The target was holo-[acyl-carrier-protein] synthase from Actinomycetes.

Target sequence: MGVLGMGVDLVHVPSFAEGLTRPGSTFAASVFTVGERATATRRGLAGDALHRFLAGRWAVKEAVVKAWSQALYGSPPPIPRDELDWRDIEVVADAWGRVAVTFHGRVAESEIWPAEKFHVSISHDGEHAIATAMLSD

Starting minibinder sequence: HHNDEEYLRILEQGMARARAKSKQAAAAGDWDATDRYLQQLDLLWDIADLLKKDPEKALRFVSEMTDEELEKAVRVAAEMGDDDLIEFFRRNH

Every structure and change in binding here came from a model's prediction of the complex, and none was measured.

## Candidate 1: Phe61

We begin with a change to the binder, arginine in place of Phe61, and the predicted outcome was a steep decline in binding. In the parent, here the starting design, this ring on helix 3 only grazed the target's Ala95. With arginine, the model found no reliable placement for the binder. So slight a contact hardly explained the loss, though a charge may have disturbed the binder's own packing.

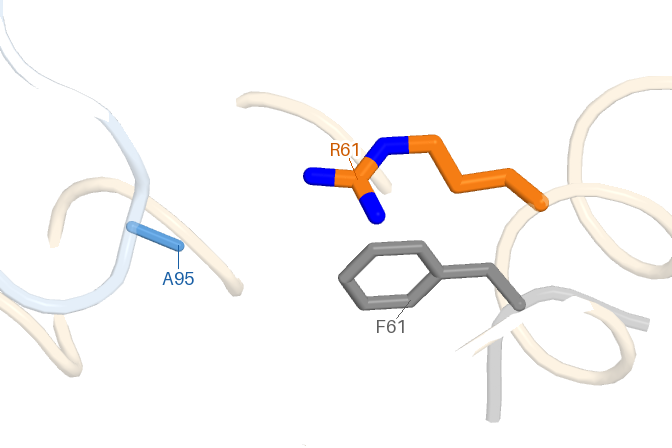
Arginine (orange) in place of the binder's Phe61 (gray), with the target's Ala95 (blue). Throughout, dashed lines are the polar contacts of just the one model drawn; only those that persist from model to model count as bonds in the text.

## Candidate 2: Leu38

The variant with alanine in place of Leu38 was predicted to engage the target far less strongly than the parent did. From helix 2, leucine had rested against the target's Arg43 and Leu45, whereas the alanine variant gave no trustworthy complex. A lone methyl group probably could not reach those side chains.

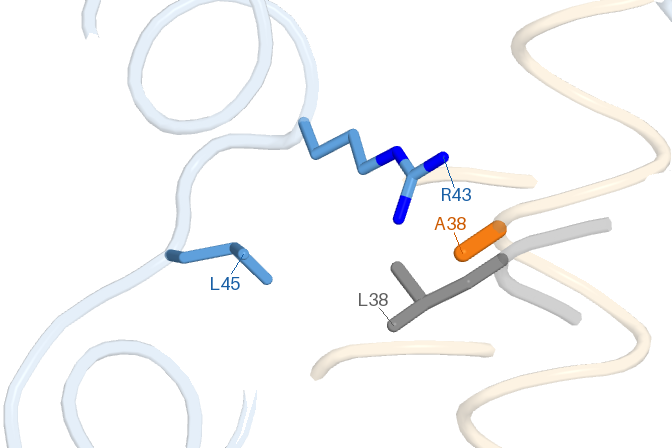
Alanine in place of the binder's Leu38, with the target's Arg43 and Leu45.

## Candidate 3: Asp42 and Met65

Next came glutamine in place of Asp42 and phenylalanine in place of Met65, and the result was modelled as a much looser binder than the parent. Asp42, on helix 2, had formed salt bridges with the target's Arg42 and Arg43, while Met65, in a loop, lay against the target's Trp96. The new complex was too uncertain to interpret. Either the lost charge or the rigid new ring could have been responsible.

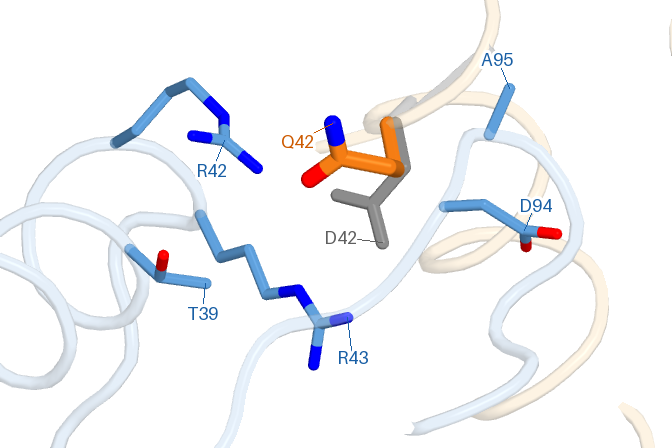
Glutamine in place of Asp42, laid onto the parent's pose, with target residues including Arg42 and Arg43.

## Candidate 4: Phe61

Tyrosine in place of Phe61 was evaluated for its effect on binding, and the computed verdict was strongly unfavorable. Adding just a hydroxyl left the binder without a convincing position on the target. The old, faint contact with the target's Ala95 again explained little, but perhaps the ring's surroundings tolerated polar groups poorly.

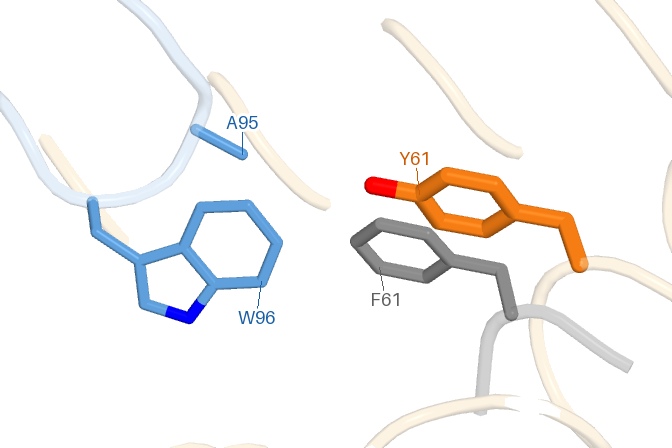
Tyrosine in place of the binder's Phe61, with the target's Ala95 and Trp96.

## Candidate 5: Leu41 and Asp42

With proline in place of Leu41 and leucine in place of Asp42, predicted binding was far worse. Leu41 had leaned on the target's Arg43, and Asp42 had paired with both that arginine and its neighbor Arg42. No dependable arrangement emerged for the variant. Proline tends to break helices and leucine cannot form salt bridges, so either could have done the damage.

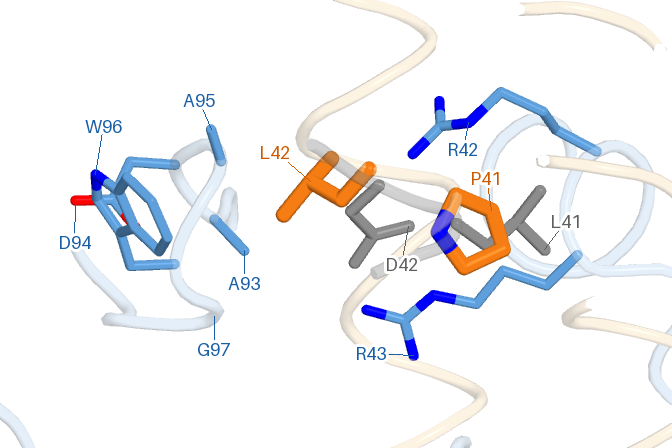
Proline in place of Leu41 and leucine in place of Asp42, laid onto the parent's pose, with target residues including Arg42 and Arg43.

## Candidate 6: Leu38

Given glutamate in place of Leu38, affinity was expected to fall sharply. An acid might seem a natural partner for the target's Arg43, yet the model could not settle on a complex. Leucine had also touched the target's Leu45, which suggested that this spot called for nonpolar bulk more than for charge.

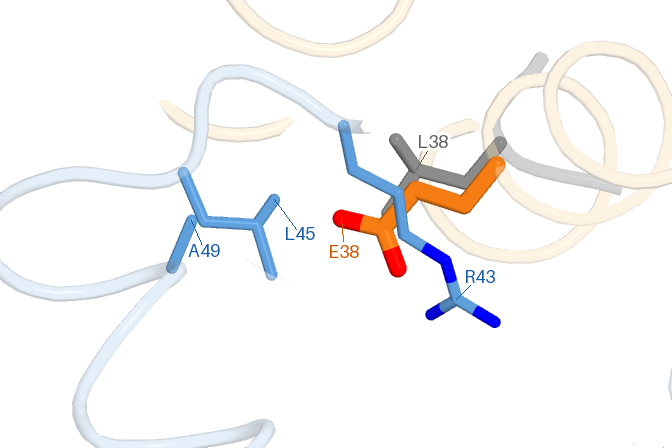
Glutamate in place of the binder's Leu38, with the target's Arg43, Leu45 and Ala49.

## Candidate 7: Asp35 and Asp46

Two substitutions were made on helix 2, serine in place of Asp35 and asparagine in place of Asp46, and the outcome was a large decline in predicted binding. Asp35 had made a salt bridge with the target's Arg52, and Asp46 had sat against the target's Ala95. The variant's placement was doubtful. Losing the salt bridge was a plausible cause, although neither substitution was tried alone.

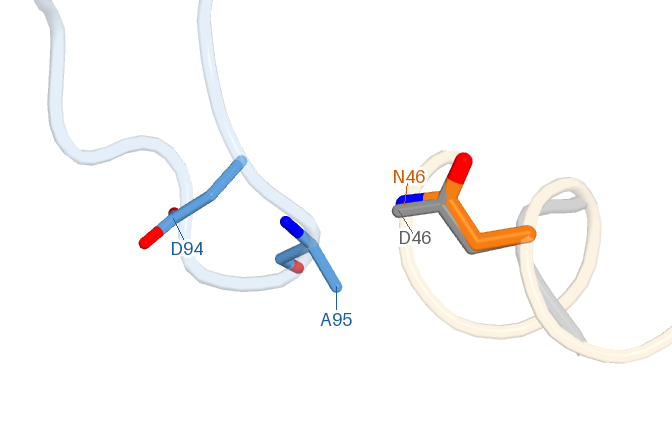
Asparagine in place of Asp46, laid onto the parent's pose, with the target's Asp94 and Ala95.

## Candidate 8: Leu43

The variant with methionine in place of Leu43 engaged the target, in the model, about as strongly as the parent did. On helix 2, leucine had pressed against the target's Trp96, while methionine only brushed the target's Ala95. A flexible, nonpolar side chain of similar size was apparently acceptable, but it offered no advantage and the parent was kept.

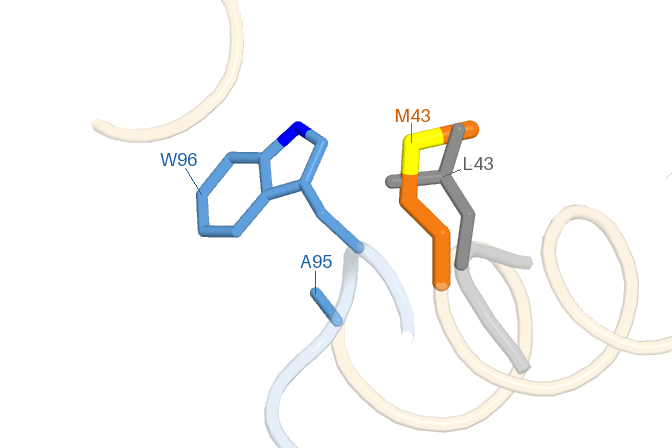
Methionine in place of the binder's Leu43, with the target's Ala95 and Trp96.

## Candidate 9: Asp35

Here the substitution was glutamate in place of Asp35, and the prediction was a far looser binder than the parent. The charge that had paired with the target's Arg52 was preserved, yet no credible complex appeared. The salt bridge may have depended on aspartate's shorter reach.

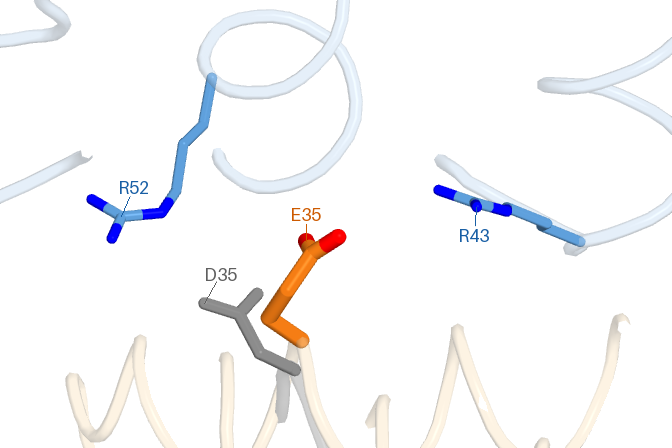
Glutamate in place of the binder's Asp35, with the target's Arg43 and Arg52.

## Candidate 10: Lys23 and Leu43

Glutamate in place of Lys23 and phenylalanine in place of Leu43 were evaluated together, and the predicted effect was very unfavorable. Lys23, on helix 1, had scarcely reached the target's Gly44, while Leu43 had met the target's Trp96. The model could not place this variant with any assurance. The larger ring may have crowded the tryptophan, but the charge reversal could not be ruled out.

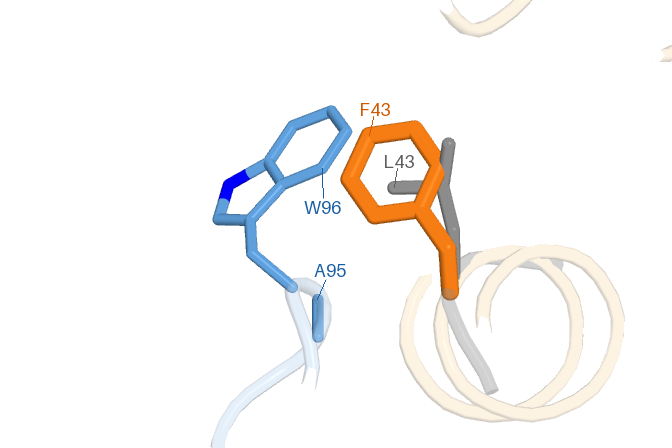
Phenylalanine in place of Leu43, laid onto the parent's pose, with the target's Ala95 and Trp96.

## Candidate 11: Glu69

With glutamine in place of Glu69, predicted binding was better. This helix 4 position lay against the target's Trp96 both before and after. The gain in contacts came elsewhere, as the binder's Gln39 now touched that tryptophan and hydrogen-bonded to its backbone. Removing a charge beside the ring may have let the region settle more snugly. This candidate became the parent.

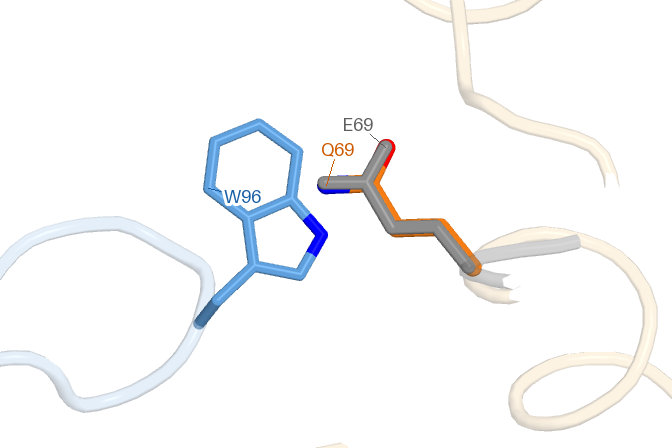
Glutamine in place of the binder's Glu69, with the target's Trp96.

## Candidate 12: Gln39

Given tyrosine in place of Gln39, affinity was expected to drop far below that of the new parent. From helix 2, glutamine had supplied both packing and a backbone hydrogen bond at the target's Trp96. Tyrosine yielded no reliable complex, probably because its bulky ring could not reproduce the geometry of the slender amide.

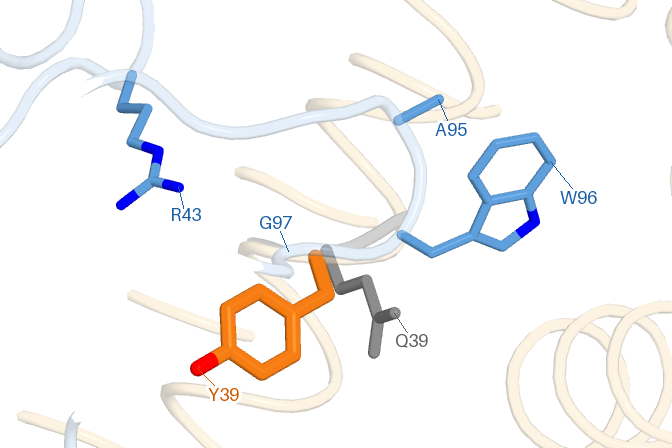
Tyrosine in place of the binder's Gln39, with the target's Arg43, Ala95, Trp96 and Gly97.

## Candidate 13: Asp42 and Phe61

The binder received tryptophan in place of Asp42 and isoleucine in place of Phe61, and the computed outcome was a severe decline in binding. In this parent, Asp42 bridged the target's Arg42 and Arg43, and Phe61 rested on the target's Trp96. The variant had no well-defined position. Lost salt bridges, added bulk and lost aromatic packing were all possible causes.

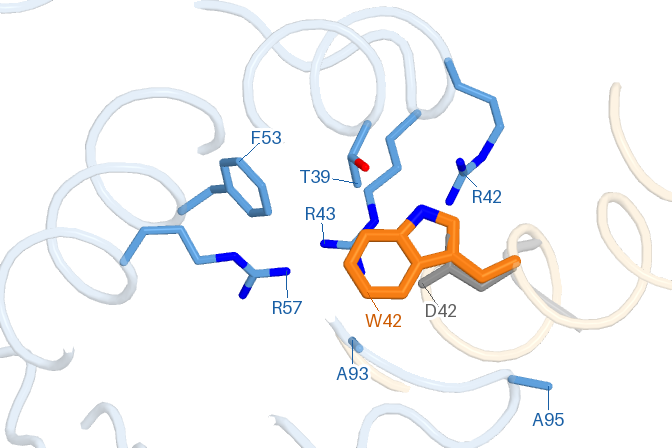
Tryptophan in place of Asp42, laid onto the parent's pose, with target residues including Arg42 and Arg43.

## Candidate 14: Asp42

The variant with glutamate in place of Asp42 was predicted to hold the target much more weakly than the parent did. Although it kept the charge that had attracted the target's Arg42 and Arg43, the model gave no convincing complex. As at binder position 35, length seemed to matter along with charge, which fitted the poor showing of every candidate that replaced Asp42.

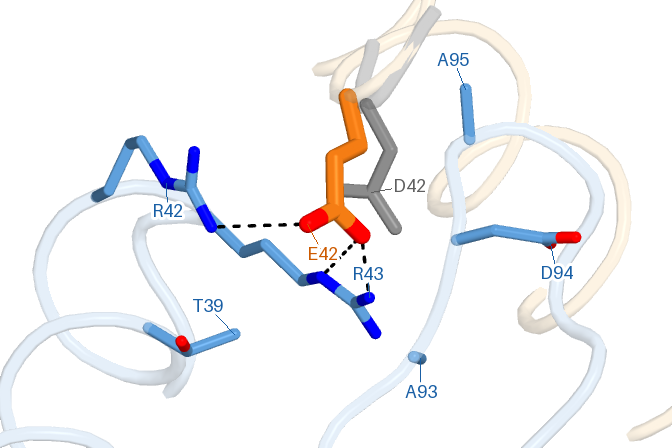
Glutamate in place of the binder's Asp42, with target residues including Arg42 and Arg43.

## Candidate 15: Leu43 and Trp45

Under evaluation next were valine in place of Leu43 and aspartate in place of Trp45, and the binder was modelled as far looser than the parent. In this parent, Leu43 only skimmed the target's Ala95, whereas Trp45, also on helix 2, lay against the target's Arg42. The variant's contacts could not be trusted. Aromatic rings pack well with arginine, so losing tryptophan may have hurt, but so may valine, which suits helices poorly.

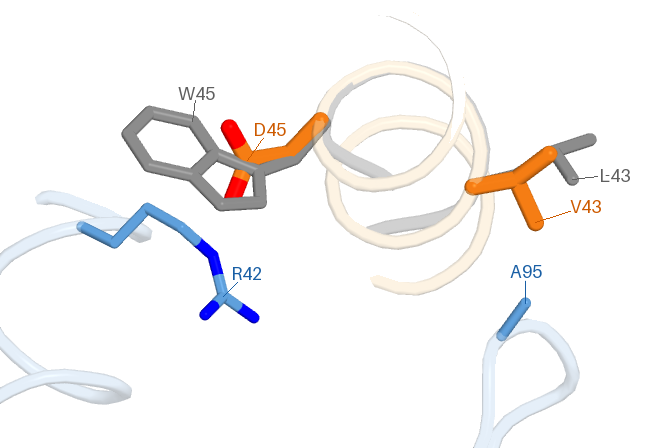
Valine in place of Leu43 and aspartate in place of Trp45, laid onto the parent's pose, with the target's Arg42 and Ala95.

## Candidate 16: Leu38

Lysine in place of Leu38 was assessed, and the predicted effect on binding was heavily unfavorable. Leucine's packing against the target's Arg43 and Leu45 gave way to an uncertain complex. Repulsion from the arginine may have contributed, but since alanine and glutamate also fared badly, the simplest inference was a need for a sizeable nonpolar side chain.

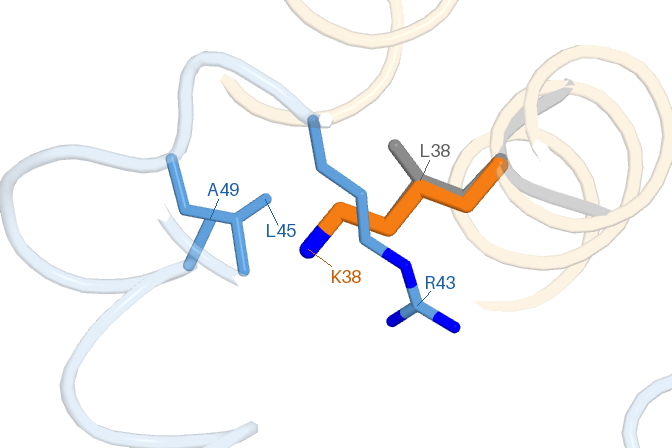
Lysine in place of Leu38, laid onto the parent's pose, with the target's Arg43, Leu45 and Ala49.

## Candidate 17: Leu41

With valine in place of Leu41, modelled binding was better. Leucine had packed against the target's Arg43, while the smaller valine made only glancing contact with the target's Arg42 and Arg43. The binder's Lys23 also lost the packing it had in the parent against the target's Gly44. These thinner contacts did not explain the improvement. Valine was carried forward with Gln69 in the new parent.

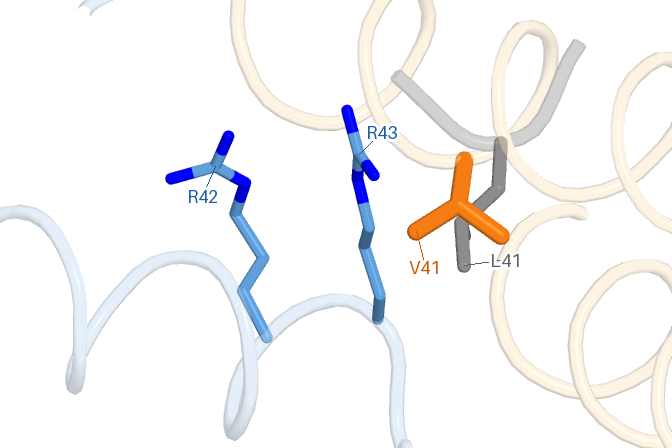
Valine in place of the binder's Leu41, with the target's Arg42 and Arg43.

## Candidate 18: Lys23 and Asp46

Given glutamine in place of Lys23 and histidine in place of Asp46, affinity was expected to increase. Where lysine had hardly touched the target's Gly44, glutamine hydrogen-bonded to its backbone. Histidine sat against the target's Ala95, as aspartate had. The new bond may have helped, as may removing an acid near the target's Asp94, but their effects were not separated. Both substitutions were kept.

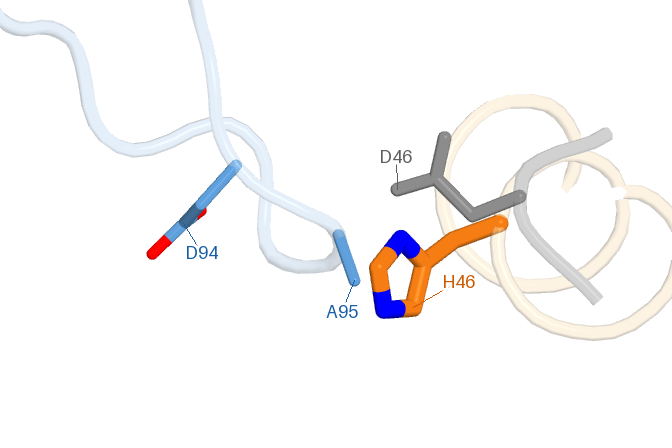
Histidine in place of the binder's Asp46, with the target's Asp94 and Ala95.

## What the predictions favored

Candidate 18 was the best design overall. It combined Gln23, Val41, His46 and Gln69, had a confidently modelled interface, and was predicted to bind far better than the start.

Final sequence: HHNDEEYLRILEQGMARARAKSQQAAAAGDWDATDRYLQQVDLLWHIADLLKKDPEKALRFVSEMTDEQLEKAVRVAAEMGDDDLIEFFRRNH

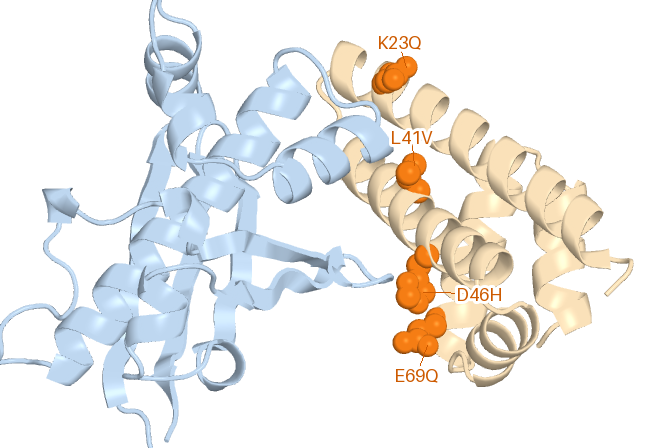
The whole final complex, with the target in pale blue, the binder in pale orange and the side chains that differ from the start as orange spheres.

Helix 2 of the binder carried most of the interface. Facing the target's arginines, the predictions favored short acids, with Asp35 paired to the target's Arg52 and Asp42, in the final complex, to its Arg43. Between them, they favored nonpolar Leu38 against the target's Arg43 and Leu45. The binder's Trp45 lay against the target's Arg42, to whose backbone the binder's Arg19 hydrogen-bonded, and Trp31 covered the target's Asp48, Ala49 and Arg52. Arg19 and Trp31 were never varied.

Around the target's Trp96, the favored binder offered uncharged partners: nonpolar Leu43, Phe61 and Met65, and the amides of Gln39 and Gln69. Methionine was tolerated at binder position 43, valine was preferred to leucine at 41, and Gln23 and His46 were favored as a pair.

The predictions argued against lengthening the binder's Asp35 or Asp42, cutting Leu38 back to alanine or giving it a charge, adding polarity at Phe61, and putting a bulky ring at Gln39. On this target, they favored side chains that matched in size as well as in chemistry.